# Side-chain swaps in a minibinder against 1-deoxy-D-xylulose-5-phosphate synthase

The starting design is a 77-residue minibinder that lays a helix and the preceding loop against a largely helical surface of 1-deoxy-D-xylulose-5-phosphate synthase.

Target sequence, possibly one domain of the enzyme: MRKQFSKILLELAEKNPDIYLLVGDIGYQIFDEFKEKLPSRFINLGVCEQSLISFSAGMALEGLKPYVYTITPFLIERPFEQIKLDIDQQNVNVKLVGYADYPTQGPTHAEIDARWLMSRFKNILCYFPEDSKETRDCVIDAYSTNKPCFISLKKDKNAEKSKDDKH

Starting binder: GFSPGAVEVLKKDDDNYKIIAAFTKDGILELYVKNKKKKRSVFVKIPLGFYDYDKAKELYYYAIKNYAQQYKKLLDQ

Predicted starting complex, target first:
Amino acid sequence: MRKQFSKILLELAEKNPDIYLLVGDIGYQIFDEFKEKLPSRFINLGVCEQSLISFSAGMALEGLKPYVYTITPFLIERPFEQIKLDIDQQNVNVKLVGYADYPTQGPTHAEIDARWLMSRFKNILCYFPEDSKETRDCVIDAYSTNKPCFISLKKDKNAEKSKDDKH
Amino acid sequence: GFSPGAVEVLKKDDDNYKIIAAFTKDGILELYVKNKKKKRSVFVKIPLGFYDYDKAKELYYYAIKNYAQQYKKLLDQ
């Protein structure tokens, strides 16, 4: 799912100059082509997810189209207050993209029920694609609306063996 | 009020609002927003965790935009 997301996002970003990709010191190999082709629209803030959300909300208020990517617990737990206040309550066009099949590296990587947690928000539209085809459809649908969105990416259960299953 | 070491990074003063934003070396946004017509104002401190102003200058603008919008809405009620 991550490779399909990266591919589609780059396709959209080459056609729409308002698209920005913001990451929290993750996804380097997945977004290498985006970073190479569109370096001025790729932003890595390090481990500052609270500020990452607030910056993205400010970008959306200015008419930009920010996509925020990190692993799901970092994306939705660390900046939960900022997601509530800056994105959902303001109803701004930020696309939150979480990777749910991350390797365990300590307490901060503990499993979370993202469907339950993100379903609490009034305005955020949630997407839970099950393969790369559905991922493409979800990303296109989320792009077509000015609503805030959350897209949960996982490993494809039925994918062929490939070199793209790195994390 | 504003901390003595805070660096002003934005000042907007139109017919309806006055906005002053400054950053401390500790990465705290200090934000003043005034609704001129209602004569109401707020001063708030928001920890953003910025590393270097020159590297984060455009991101400071977007953080200020986000928070100023929310406090303008509060002062408009």

All structures and effects on binding here are computed, so they are plausible estimates and not measurements.

In the binder's loop, the Leu48 backbone hydrogen-bonds to target Ser51, Phe50 rests on target Phe55, and Tyr51 meets target Cys48. On its helix, Leu59, Tyr62 and Ala63 also gather around target Phe55, while Tyr61 and Lys65 engage target Glu62. Further along, binder Asn66, Tyr67 and Gln70 share out hydrogen bonds to target Ser54, Asp86 and Gln90, and binder Gln69 touches target Leu61.

Every swap is made in the binder, starting from the best design so far, called the template.

## Tyr51 to Leu

Problem: What happens when the loop's Tyr51 becomes Leu?

Solution: The result is a large predicted loss. Tyrosine lies against target Cys48, and with leucine the binder cannot be placed reliably. The ring's reach or flat face may matter, since a hydrophobic replacement is not enough. Tyr51 stays.

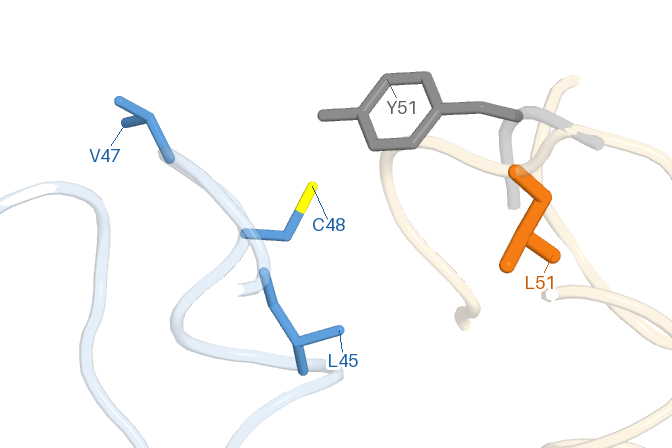
Tyr51 to Leu, overlaid on the template's pose near target Leu45, Val47 and Cys48, with the old side chain gray, the new one orange and target residues blue. In every panel, a dashed line is a polar contact in that particular model; the text counts only contacts that most of the models share.

## Tyr62 to Asn

Problem: How does swapping Tyr62 to Asn on the helix affect the design?

Solution: It scores far below the template. Tyrosine spans target Phe55, Gly58, Met59, Glu62 and Leu64, whereas the new design has no dependable placement. A short, polar asparagine probably cannot cover this broad, mostly nonpolar patch. Tyr62 is retained.

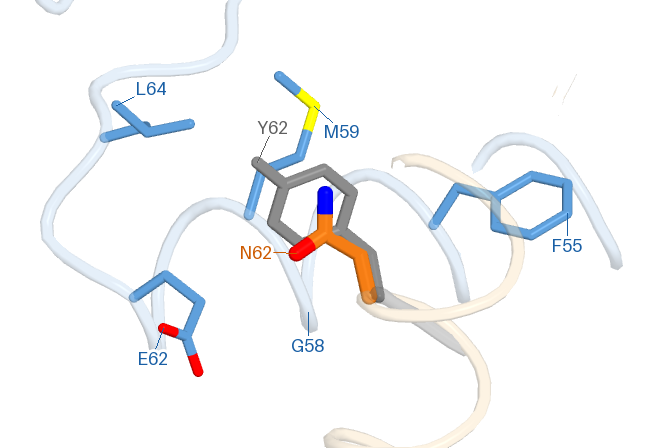
Tyr62 to Asn, with target Phe55, Gly58, Met59, Glu62 and Leu64.

## Phe50 to Trp

Problem: Phe50 to Trp enlarges an aromatic side chain in the loop. What follows?

Solution: The modelled interface deteriorates sharply. Phenylalanine sits against target Phe55, but with tryptophan the binder's position is uncertain. The double ring may be too bulky for the space, and the swap is dropped.

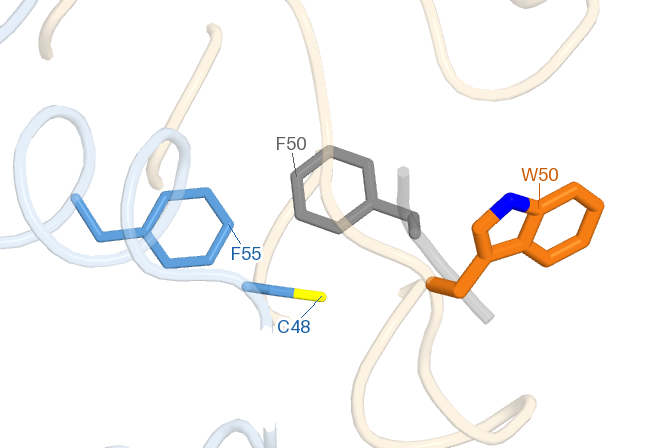
Phe50 to Trp, overlaid on the template's pose beside target Cys48 and Phe55.

## Gly49 to Leu and Leu59 to Ile

Problem: What comes of pairing Gly49 to Leu in the loop with Leu59 to Ile on the helix?

Solution: The pair brings a predicted loss. Gly49 only grazes target Cys48 and Ser51, while Leu59 nestles among target Ile43, Leu45 and Phe55. The new contacts cannot be read with confidence. Losing glycine may strain the loop, or isoleucine's branch near the backbone may fit poorly, but the effects cannot be separated. Neither swap is kept.

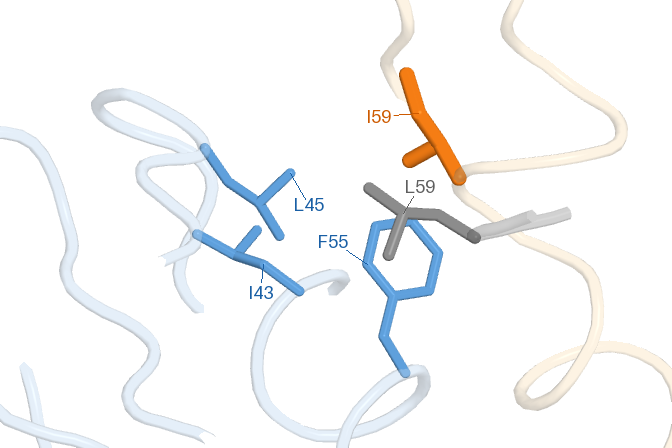
Leu59 to Ile, overlaid on the template's pose with target Ile43, Leu45 and Phe55.

## Gly49 to Glu

Problem: How does Gly49 to Glu fare on its own?

Solution: This design falls far below the template. Glycine's light contact with target Cys48 and Ser51 gives way to an unresolved arrangement. Both designs that replace it lose ground, which suggests that the loop needs glycine's small size or backbone freedom. Gly49 remains.

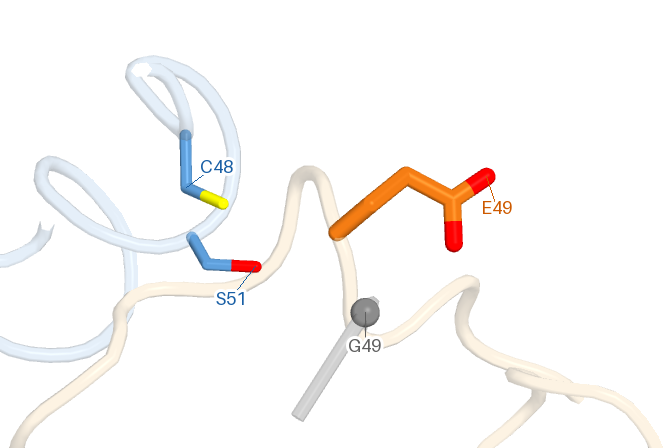
Gly49 to Glu, overlaid on the template's pose near target Cys48 and Ser51.

## Leu48 to Phe and Leu59 to Ile

Problem: What if Leu59 to Ile is combined with Leu48 to Phe?

Solution: A large loss is predicted. In the template, Leu48 bonds to target Ser51 through its backbone and Leu59 covers a hydrophobic patch; the variant finds no convincing position. Phenylalanine could make the same backbone bond, so any harm from it would presumably come from its bulk. Neither swap is tested alone, and both are discarded.

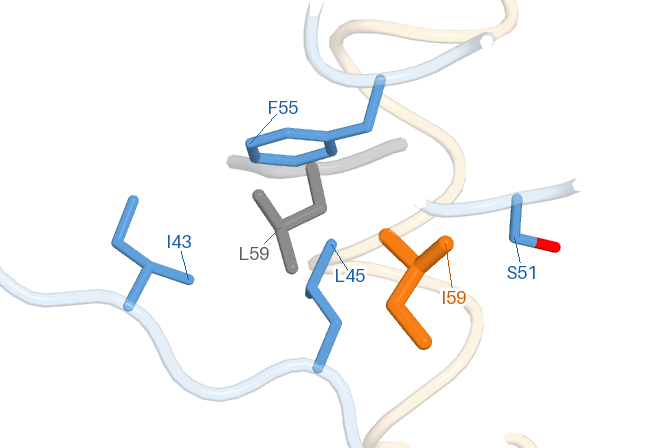
Leu59 to Ile, with target Ile43, Leu45, Ser51 and Phe55.

## Tyr60 to Ile and Gln69 to Asn

Problem: What do Tyr60 to Ile and Gln69 to Asn, both on the helix, do together?

Solution: The modelled interface improves. Tyr60 has no consistent target contact, and isoleucine just brushes target Phe55. Asn69 keeps glutamine's contact with target Leu61 and adds a hydrogen bond to target Gln90, while binder Asn66 gains contact with target Ala57. The shorter amide may be better placed for bonding, though the credit belongs to the pair. Both swaps enter the template.

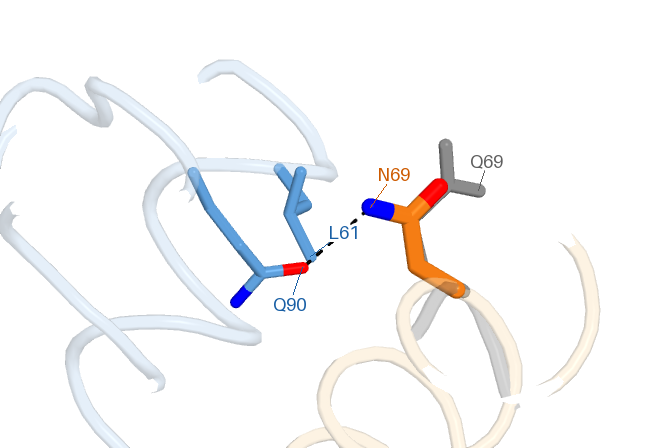
Gln69 to Asn, with target Leu61 and Gln90.

## Ala56 to Tyr

Problem: Ala56 to Tyr puts a ring on the helix. How does the design compare?

Solution: It scores above the template. Alanine makes no lasting contact, whereas tyrosine reaches target Leu45, which binder Leu59 also touches. The ring probably extends the cover over this hydrophobic patch. Tyr56 is carried forward.

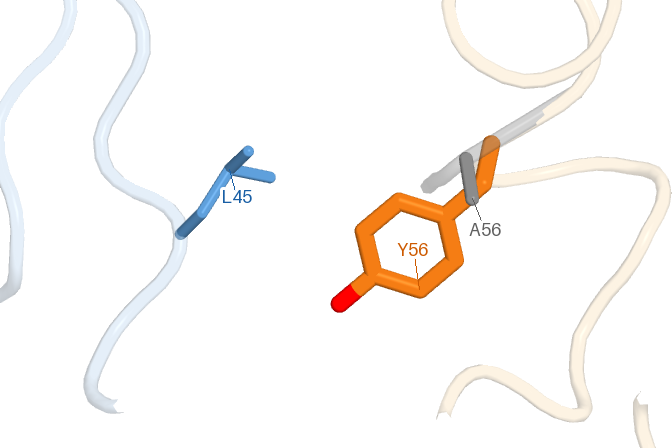
Ala56 to Tyr, with target Leu45.

## Lys65 to Asn

Problem: What is the effect of Lys65 to Asn on the helix?

Solution: The predicted loss is large. Lysine lies along target Glu62 and forms a salt bridge with it, and with asparagine no trustworthy complex emerges. The short, neutral amide likely lacks the reach and charge that suit this carboxylate. Lys65 stays.

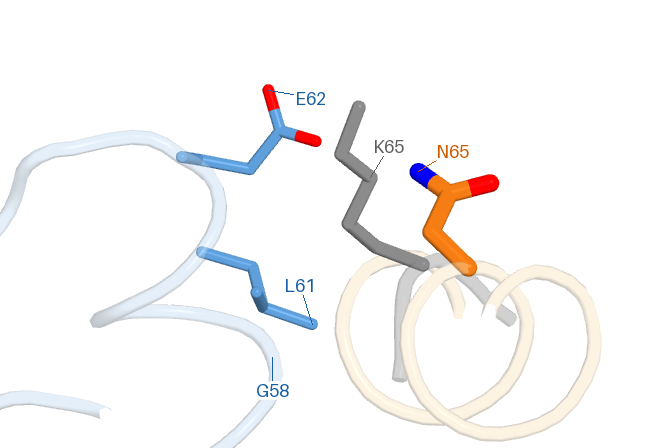
Lys65 to Asn, with target Gly58, Leu61 and Glu62.

## Asn66 to His and Tyr67 to Leu

Problem: How does the interface respond to the neighbouring helix swaps Asn66 to His and Tyr67 to Leu?

Solution: In the model it deteriorates severely. Asn66 fits against target Ser54, Ala57 and Asp86 and hydrogen-bonds to target Asp86 and Gln90, while Tyr67 bonds to target Ser54. The variant's placement is unclear. Disruption of this polar network is a plausible cause, but either swap could be responsible. The template stands.

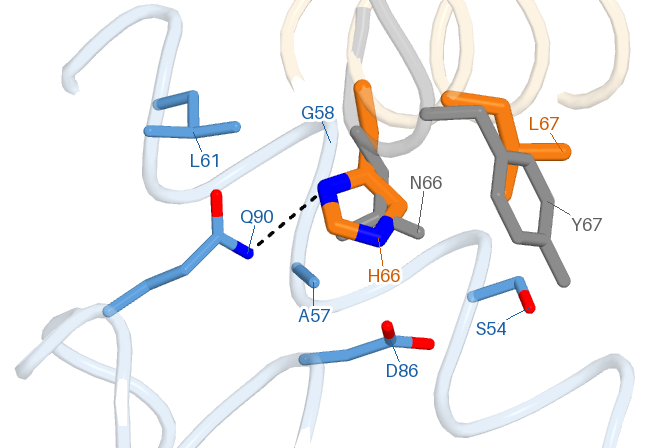
Asn66 to His and Tyr67 to Leu, with target Ser54, Ala57, Gly58, Leu61, Asp86 and Gln90.

## Asn66 to Met

Problem: Where does the single swap Asn66 to Met leave the design?

Solution: It scores far below the template. Methionine still touches target Ser54, Ala57 and Asp86 and adds target Gly58 and Leu61, but asparagine's hydrogen bonds vanish. Binder Tyr61 also loses target Glu62, and binder Tyr62 loses target Phe55, although binder Gln70 gains a bond to the backbone of target Leu85. Wider nonpolar contact apparently cannot replace a compact, well-paired amide. Asn66 is retained.

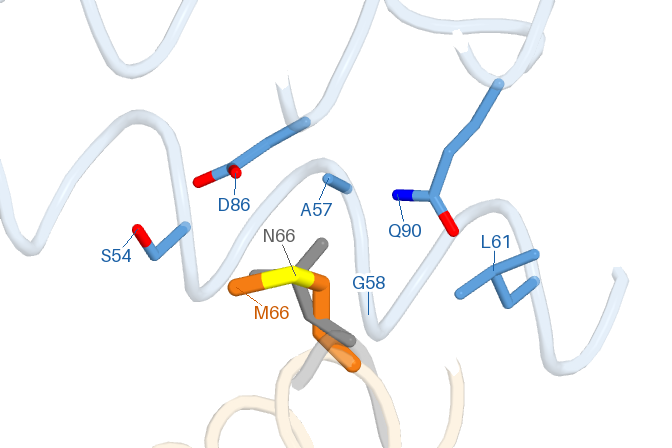
Asn66 to Met, with target Ser54, Ala57, Gly58, Leu61, Asp86 and Gln90.

## Phe50 to Ile

Problem: Phe50 to Ile exchanges a loop ring for a branched side chain. What results?

Solution: The swap gives a predicted gain. In the current template, phenylalanine touches target Leu45, Cys48 and Phe55, while isoleucine keeps only Phe55, so the contacts do not explain the gain. Given the loss with tryptophan, a smaller hydrophobic residue may let the loop settle more easily. Ile50 joins the template.

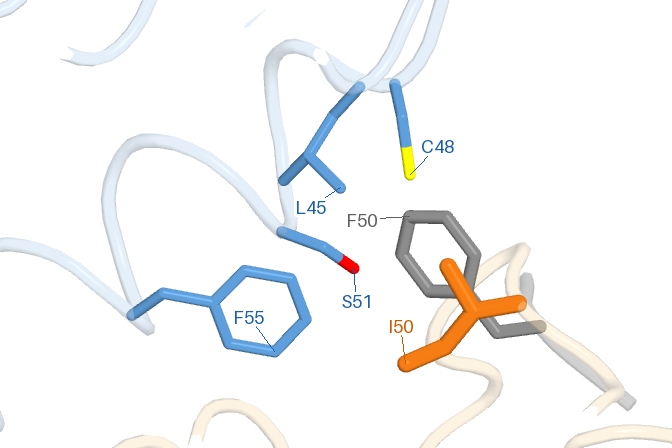
Phe50 to Ile, with target Leu45, Cys48, Ser51 and Phe55.

## Lys65 to Glu and Gln70 to Met

Problem: What happens with Lys65 to Glu and Gln70 to Met together on the helix?

Solution: The modelled interface deteriorates. Like lysine, Glu65 touches target Glu62, but it brings negative charges close together. Met70 lies against target Leu85 and Asp86, giving up glutamine's hydrogen bond to Asp86 and its contact with target Gln90. Repulsion and the missing bond may both contribute. Neither swap is kept.

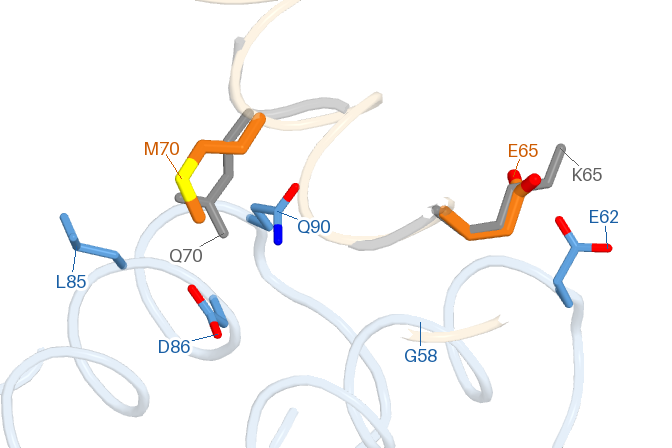
Lys65 to Glu and Gln70 to Met, with target Gly58, Glu62, Leu85, Asp86 and Gln90.

## Tyr67 to Leu

Problem: How does Tyr67 to Leu fare with Asn66 left in place?

Solution: The design scores below the template. Tyrosine rests on target Ser54 and hydrogen-bonds to it, whereas leucine hardly reaches it. Binder Asn66 picks up a bond to that serine and binder Lys65 meets target Leu61, but binder Tyr61 loses its bond to target Glu62 and binder Gln70 parts from target Gln90. Tyrosine's length and hydroxyl seem useful, and it stays.

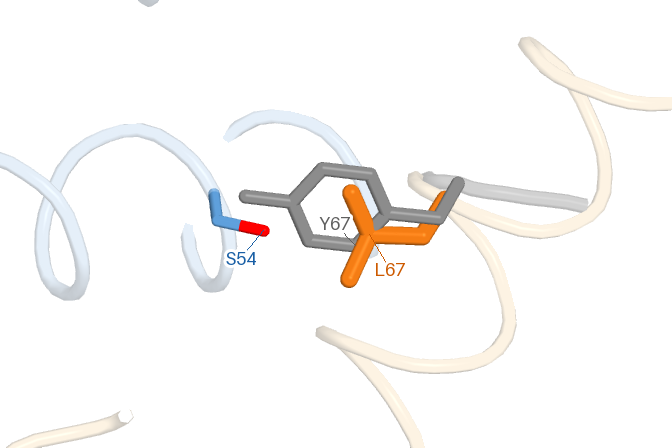
Tyr67 to Leu, with target Ser54.

## Ala63 to Ile and Asn66 to His

Problem: What follows from combining Ala63 to Ile with Asn66 to His, a helical turn away?

Solution: There is a large predicted loss. Ala63 sits against target Phe55 and Asn66 bonds to target Asp86 and Gln90, but the new design has no well-defined position. Isoleucine may crowd the interface. Histidine is also suspect, since every design replacing Asn66 fares badly, though it is never tested alone. The template is unchanged.

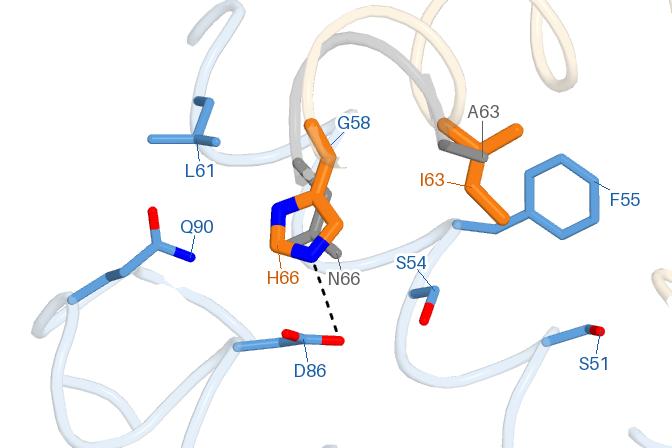
Ala63 to Ile and Asn66 to His, with target Ser51, Ser54, Phe55, Gly58, Leu61, Asp86 and Gln90.

## The resulting design

The best design in the series carries Phe50 to Ile, Ala56 to Tyr, Tyr60 to Ile and Gln69 to Asn. It scores far above the start, and its interface is predicted with confidence.

Final binder: GFSPGAVEVLKKDDDNYKIIAAFTKDGILELYVKNKKKKRSVFVKIPLGIYDYDKYKELIYYAIKNYANQYKKLLDQ

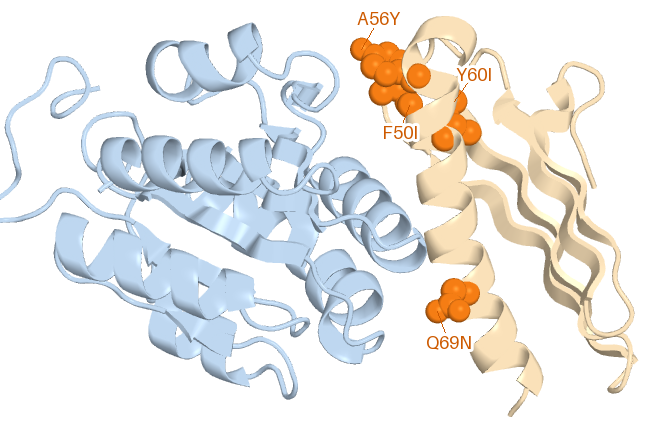
The final complex, with the target pale blue, the binder pale orange and side chains that differ from the start as orange spheres.

## What this target wants

The predictions favor well-fitted hydrophobic cover around target Ile43, Leu45 and Phe55. On the binder, that means isoleucine over a larger ring at 50, tyrosine reaching in from 56 and a broad aromatic at 62. They also favor Tyr51 and Gly49 in the loop. Binder Leu48, Leu59 and Ala63 look worth keeping, as does Ile60, although the evidence comes only from paired swaps.

On the polar side, they favor specific partners: binder Lys65 beside target Glu62, binder Tyr67 at target Ser54, and binder Asn66 bonded to target Asp86 and Gln90, probably supported by amides at 69 and 70. They argue against adding bulk at binder position 49 or 50, shrinking the tyrosines at 51, 62 and 67, removing the positive charge at 65, and trading hydrogen bonds for nonpolar contact near target Asp86.